# A nanobody at the histidine site of a DUF427 protein

A histidine on a helix sits at the heart of this site on a DUF427 domain-containing protein, with a glutamate beside it and a glycine-containing loop just before. Our binder is a nanobody.

Target: MTQTGEKLTIRDARTGRTIAEARADQYQKVEGNWYIDPAAVEQRVLKTTAHEYRCPYKGRCFYVDFEDGGDRTERVAWIYDDPKPGWEHIKGQYGFYAGETAAKFGKTREDARP

Starting nanobody: QVQLVESGGGLVQPGGSLRLSCAASGFTIRSYYMGWFRQDPGKEREFVAALFRFGGGTAYADSVKGRFTISRDNAKNTLYLQMNNPKPEDTAVYYCARITVTGSLSSVSNVDYWGQGTQVTVSS

Structure prediction before any mutation:
Amino acid sequence: MTQTGEKLTIRDARTGRTIAEARADQYQKVEGNWYIDPAAVEQRVLKTTAHEYRCPYKGRCFYVDFEDGGDRTERVAWIYDDPKPGWEHIKGQYGFYAGETAAKFGKTREDARP
Amino acid sequence: QVQLVESGGGLVQPGGSLRLSCAASGFTIRSYYMGWFRQDPGKEREFVAALFRFGGGTAYADSVKGRFTISRDNAKNTLYLQMNNPKPEDTAVYYCARITVTGSLSSVSNVDYWGQGTQVTVSS
């Protein structure tokens, strides 16, 4: 599991293809999940969908699918385009499950540390 | 050791202006989420404004948007709150805060260091 301050790499769990590579100043961990600046995300392989989830605290997000060369993994990420007051720091960042939660849901994985 | 020392509080007329300063030591403020909270006697501290690390942006309570501006001077390691057009409702003790990003920016439970506070009184 990546520790804060290290390079963070997120991969599609099904194909192993890279979704994100973020420097320490391009990501943060909020309520146990990664939030990554768009500049560190391979946006060509991601498709924001109309499938929404309403968090009672953070507001509305939209799920994001991985799509690359005919391969598709649903709900690899999410994005809050207009979060509720107090959550402005995650606006427009891509949310990903972290660590063991990511392994449990099986959508993404982070690169292992040596 | 981390310290936050506020200054610049005092009496101000409605419609005037006042600038609060928070001198930080023991860490580099640019690398952290920093904020201002305020508190009336007998009430809980409430969020006023946050300045994101690395120039990533700002957030403001609805009650102060358009009137207050948060900023920093990296060379002086100092956080500011510019209070324009203050209202009697802005009367409070103002606290400088270092905010962890584990949750909401507006939750006092996510503040790991507080200053001692500086009184701002807006005459009515």

All structures and binding effects here are model predictions, not experimental findings. Numbering runs sequentially along each chain, without an antibody scheme. Each design edits the running best and is compared with it.

## CDR1 and CDR2 around the target's His89

Q: What happens with phenylalanine 52 to asparagine and serine 106 to glutamate?

A: Predicted affinity decreases sharply. Phe52 in CDR2 rests against the target's Glu88 and His89, while Ser106 in CDR3 only grazes its Gly86. The variant cannot be placed reliably. Losing the ring and bringing an acid near Glu88 are both plausible costs.

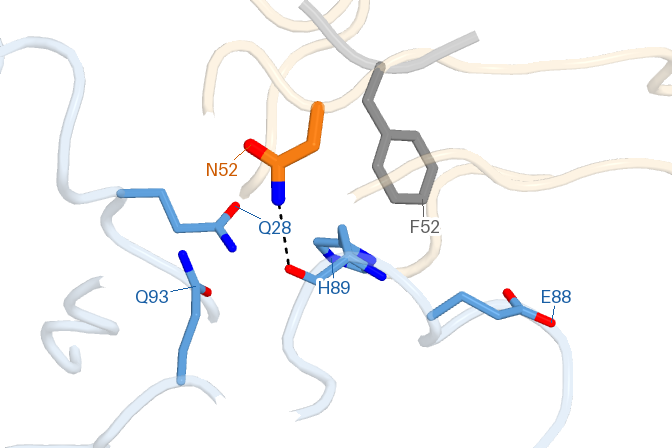
Phenylalanine 52 to asparagine near the target's Glu88 and His89, with the old side chain gray, the new one orange and target residues blue. Here and below, any dashes link polar atoms that lie close in one sampled model; a bond that most other predictions lack is treated as absent in the text.

Q: How about tyrosine 33 to histidine with glycine 103 to histidine?

A: The pair is predicted to be very damaging. Tyr33 in CDR1 hydrogen-bonds to the target's Gln28 and leans on its His89, which the backbone of Gly103 in CDR3 also bonds to. No dependable binding position emerges. Histidine may be too short at 33 or too bulky at 103.

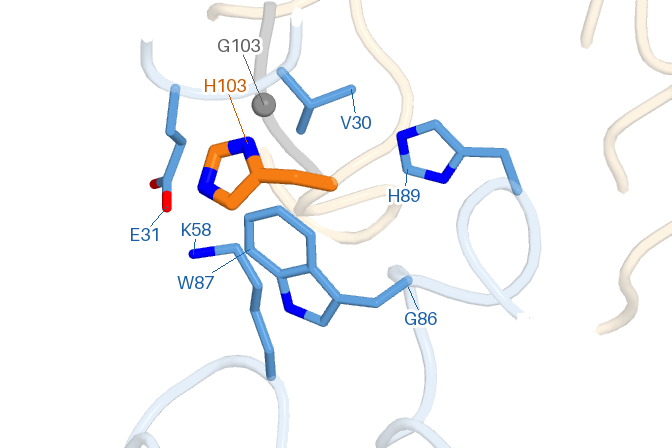
Glycine 103 to histidine, overlaid on the earlier pose, near the target's Trp87 and His89.

Q: What do phenylalanine 54 to histidine and alanine 59 to tyrosine do?

A: They are predicted to be very harmful. In CDR2, Phe54 lies against the target's Asp25 and Ala59 against its Glu88. Tyrosine may overfill the space alanine occupies, though the modelled complex is too uncertain to tell.

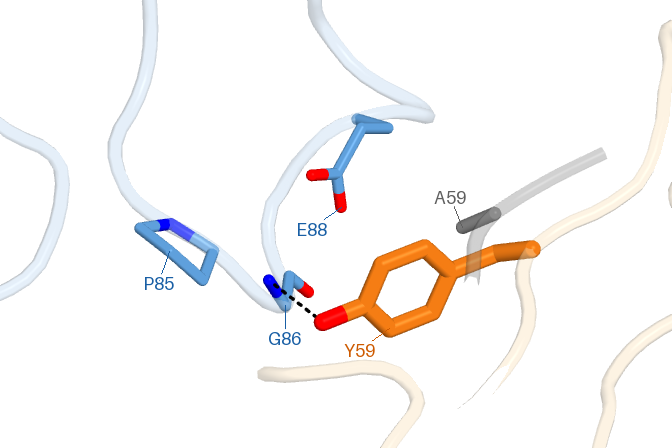
Alanine 59 to tyrosine, with the target's Pro85, Gly86 and Glu88.

Q: And isoleucine 29 to leucine with phenylalanine 52 to tyrosine?

A: Predicted affinity decreases greatly, and the docking becomes uncertain. Ile29 makes no consistent contact with the target but may support CDR1. Tyrosine adds a hydroxyl to the ring facing the target's Glu88 and His89. Even conservative edits can disturb a close fit.

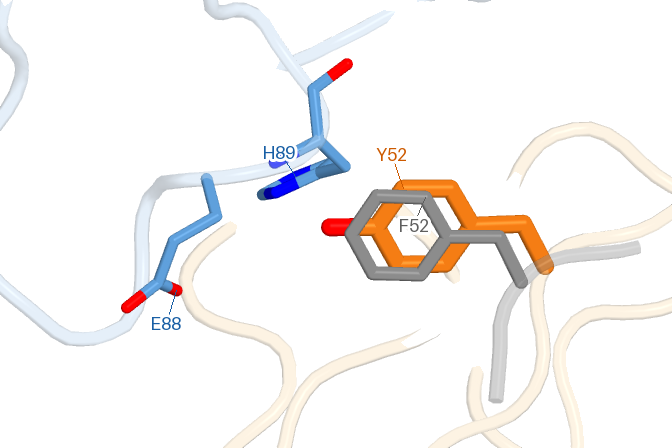
Phenylalanine 52 to tyrosine beside the target's Glu88 and His89.

## CDR3 between the target's Glu31 and Gly86

Q: What follows from alanine 59 to leucine and threonine 102 to aspartate?

A: The design is predicted to be highly damaging to binding. Thr102 pairs backbone to backbone with the target's Glu31, so aspartate could bring like charges together. Leucine may also crowd the target's Glu88. Without a trustworthy structure, both remain inferences.

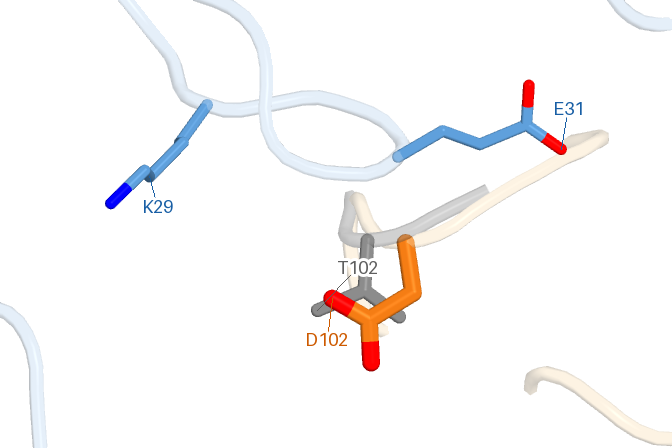
Threonine 102 to aspartate, with the target's Lys29 and Glu31.

Q: Where do leucine 105 to isoleucine and serine 106 to arginine take us?

A: Predicted affinity increases, and this becomes the running best. Ile105 keeps leucine's backbone bond to the target's Gly86 and its contact with His89, and now also nestles against Gly86, as does the binder's Ser104. Where serine hardly reached, Arg106 lies along the target's Pro85 and Gly86 and forms a salt bridge with Glu88. Charge pairing and closer packing probably both contribute.

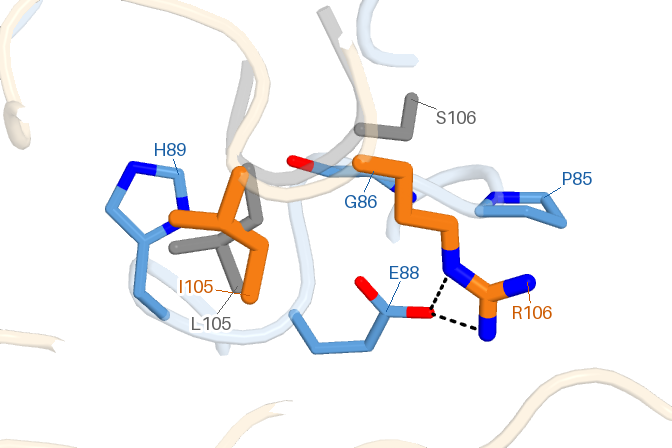
Leucine 105 to isoleucine and serine 106 to arginine, with the target's Pro85, Gly86, Glu88 and His89.

Q: What about alanine 59 to aspartate and serine 104 to leucine?

A: Together they are predicted to be severely harmful, leaving no reliable complex. Ser104 hydrogen-bonds to the backbone of the target's Gly86 and tucks against that residue and Trp87. Leucine is larger and lacks the hydroxyl, while Asp59 would face the target's acidic Glu88.

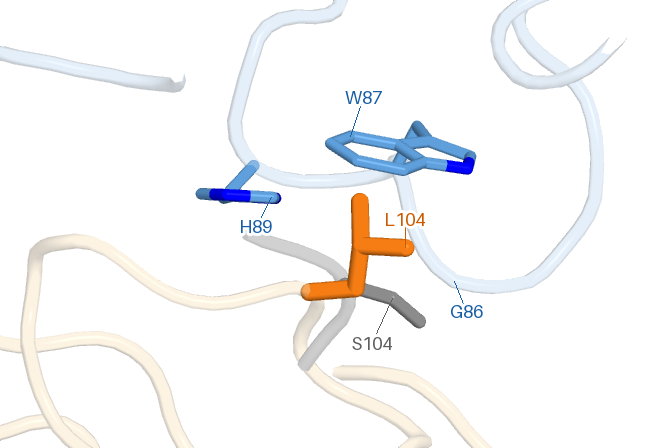
Serine 104 to leucine, overlaid on the earlier pose, near the target's Gly86, Trp87 and His89.

Q: How do valine 101 to proline and threonine 102 to serine fare?

A: They are predicted to be advantageous, and both join the running best. Like valine, Pro101 touches the target's His89, but it adds a backbone hydrogen bond to it. Ser102 preserves the backbone pairing with the target's Glu31. Proline's ring may hold CDR3 in a suitable shape.

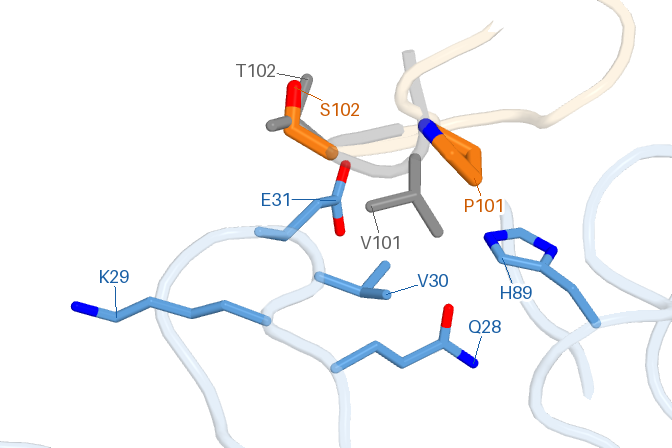
Valine 101 to proline and threonine 102 to serine, with the target's Val30, Glu31 and His89.

## From the target's Tyr27 strand to its helix

Q: What is the effect of arginine 53 to threonine with phenylalanine 54 to tyrosine?

A: Predicted affinity decreases. Arg53 in CDR2 hydrogen-bonds to the backbone of the target's Tyr27, whereas the shorter threonine makes no lasting contact. Tyr54 still meets the target's Asp25. In CDR3, Pro101 loses its packing against His89 and Ser104 its bond to Gly86, so the disturbance seems to spread.

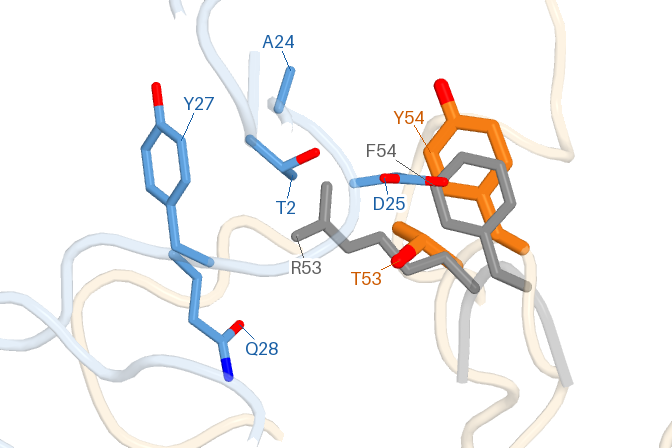
Arginine 53 to threonine and phenylalanine 54 to tyrosine, with the target's Asp25 and Tyr27.

Q: Next, glycine 103 to leucine with isoleucine 105 to leucine?

A: This is predicted to be very damaging. Both positions keep their backbone bonds, to the target's His89 and Gly86 respectively, although Leu105 no longer presses against Gly86. The contacts hardly explain so large a drop. Since the starting nanobody already has Leu105, suspicion falls on replacing the glycine.

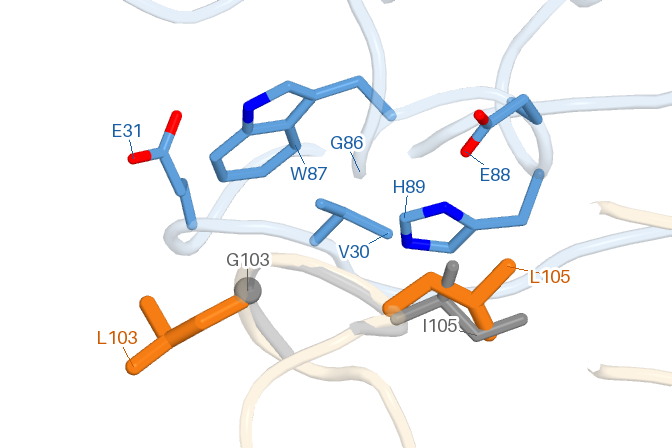
Glycine 103 to leucine and isoleucine 105 to leucine, with the target's Gly86, Trp87 and His89.

Q: What comes of phenylalanine 52 to leucine and arginine 53 to serine?

A: Predicted affinity decreases steeply. Leu52 still touches the target's Glu88 and His89, but Ser53 loses the bond to its Tyr27. The nanobody moves, and Pro101 no longer rests on His89. The flat ring and the long arginine may together set its orientation.

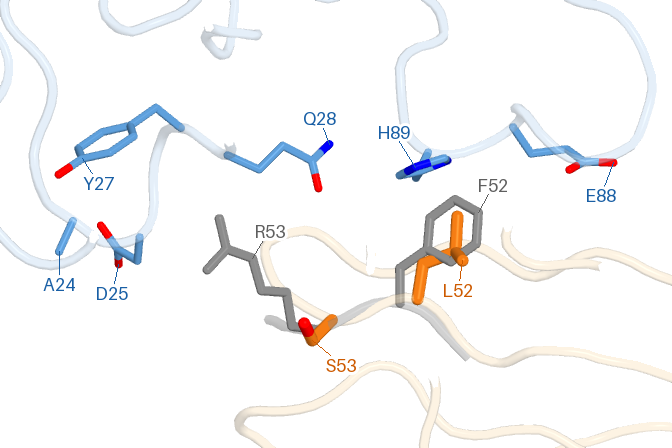
Phenylalanine 52 to leucine and arginine 53 to serine, with the target's Tyr27, Glu88 and His89.

## The CDR2 rim and the backbone pairing with Glu31

Q: What changes with glycine 55 to lysine and serine 102 to threonine?

A: The pair is predicted to be tolerated, scarcely changing binding, and the running best stands. Neither glycine nor lysine at 55 consistently reaches the target. Threonine keeps the backbone pairing with the target's Glu31, which hints that proline supplies the earlier gain at 101 and 102.

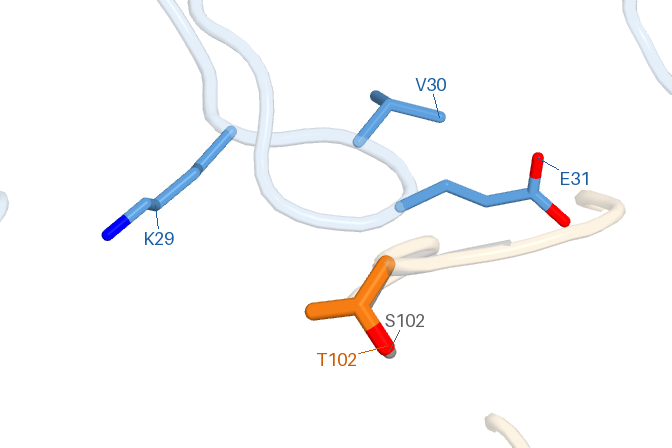
Serine 102 to threonine, with the target's Lys29, Val30 and Glu31.

Q: And glycine 55 to lysine with glycine 57 to serine?

A: This pair is predicted to be helpful and is carried forward. Neither CDR2 position holds a contact with the target before or after, and Pro101 even loses its packing against the target's His89, so contacts do not explain the gain. Replacing flexible glycines may steady the loop.

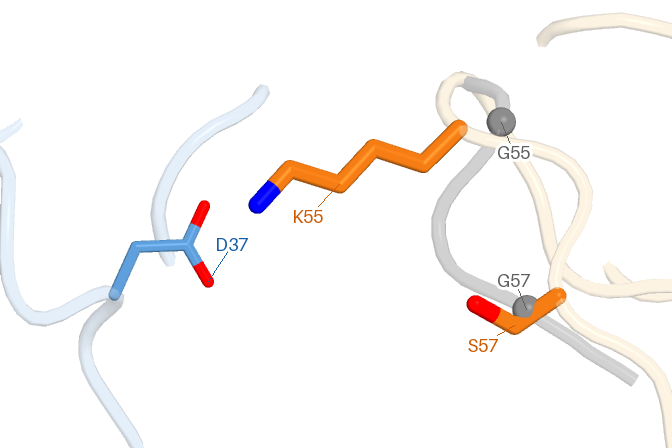
Glycine 55 to lysine and glycine 57 to serine, with the target's Asp37.

## The target's Pro85 to His89 segment

Q: What does alanine 59 to proline do alongside glycine 103 to histidine?

A: Predicted affinity decreases drastically, with no credible placement on the target. Ala59 ordinarily meets the target's Glu88, and Gly103 bonds to its His89. Proline could distort the backbone at 59, and histidine may find no room at 103.

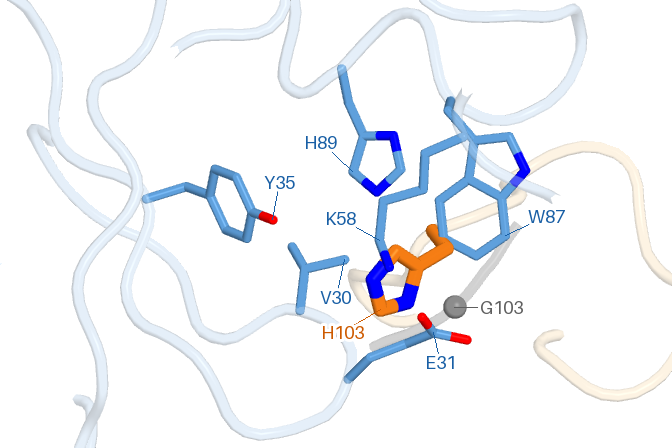
Glycine 103 to histidine, overlaid on the earlier pose, near the target's Glu31, Trp87 and His89.

Q: Suppose we combine arginine 53 to threonine with serine 104 to leucine?

A: The combination is predicted to be very harmful. The nanobody docks differently: position 53 trades the target's Tyr27 backbone for that of Glu88, and position 104 leaves its Gly86 and Trp87 for Gln43. These new contacts probably reflect a lost fit at the original site.

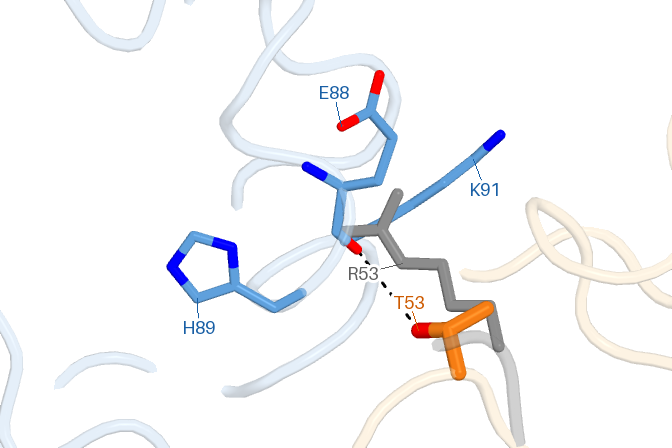
Arginine 53 to threonine, with the old binder overlaid on the new pose, near the target's Glu88, His89 and Lys91.

Q: How does the nanobody respond to proline 101 to threonine and glycine 103 to isoleucine?

A: Predicted affinity decreases heavily, and the binding position becomes doubtful. Both original residues hydrogen-bond to the target's His89 through their backbones. Threonine may loosen the loop, while branched isoleucine may crowd it.

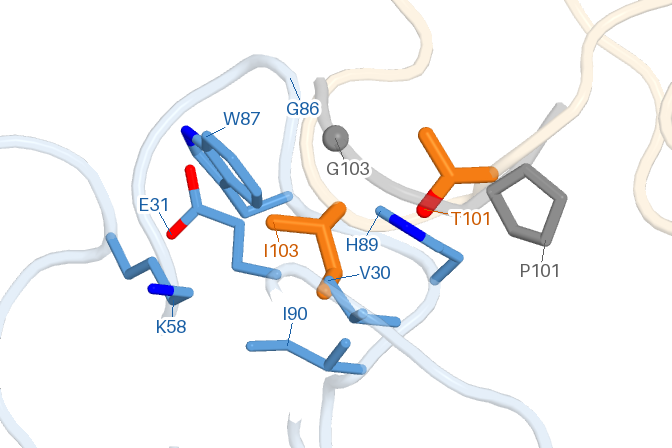
Proline 101 to threonine and glycine 103 to isoleucine, overlaid on the earlier pose, near the target's Val30, Trp87 and His89.

Q: What of isoleucine 105 to methionine and arginine 106 to tyrosine?

A: They are predicted to be strongly damaging. Met105 keeps the backbone bond to the target's Gly86 and the contact with His89, but it and Ser104 stop packing against Gly86. Tyr106 covers the target's Pro85, Gly86 and Glu88, replacing the salt bridge with a hydrogen bond. A neutral partner and looser packing seem a poor exchange.

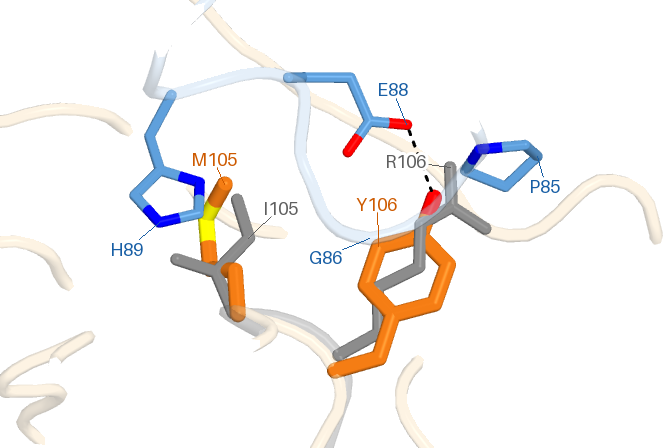
Isoleucine 105 to methionine and arginine 106 to tyrosine, with the target's Pro85, Gly86, Glu88 and His89.

## What the target wants

The best design carries Lys55, Ser57, Pro101, Ser102, Ile105 and Arg106. Its interface is confidently modelled, and its predicted affinity is far above that of the start.

Final nanobody: QVQLVESGGGLVQPGGSLRLSCAASGFTIRSYYMGWFRQDPGKEREFVAALFRFKGSTAYADSVKGRFTISRDNAKNTLYLQMNNPKPEDTAVYYCARITPSGSIRSVSNVDYWGQGTQVTVSS

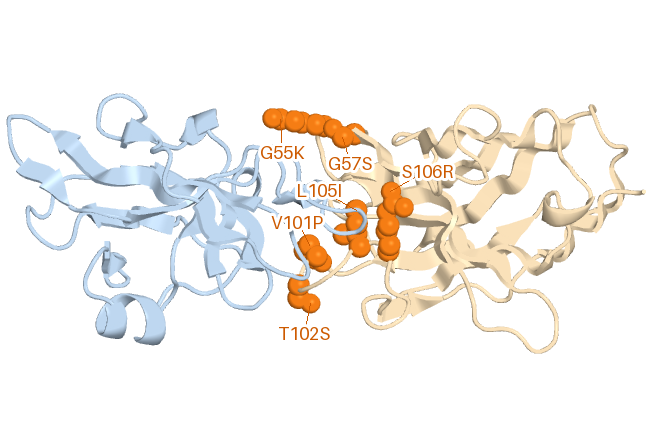
The final complex, with the target pale blue, the binder pale orange and side chains that differ from the start as orange spheres.

Because the edits come in pairs, individual preferences are inferences. The predictions favor surrounding the target's His89 with the binder's aromatic Tyr33 and Phe52, a rigid Pro101 and a branched Ile105. They favor long, positive arginines at 53, for the target's Tyr27 backbone, and at 106, for its Glu88, with a ring at 54 against its Asp25.

Elsewhere they favor small residues: alanine at 59, serine or threonine at 102, glycine at 103 and serine at 104, leaving CDR3 free to bond through its backbone to the target's Glu31, Gly86 and His89. Lys55 with Ser57 appears to help indirectly. The predictions argue against bulk at 59, 103 or 104, shortening Arg53, replacing Phe52, and placing acids near the target's Glu31 or Glu88.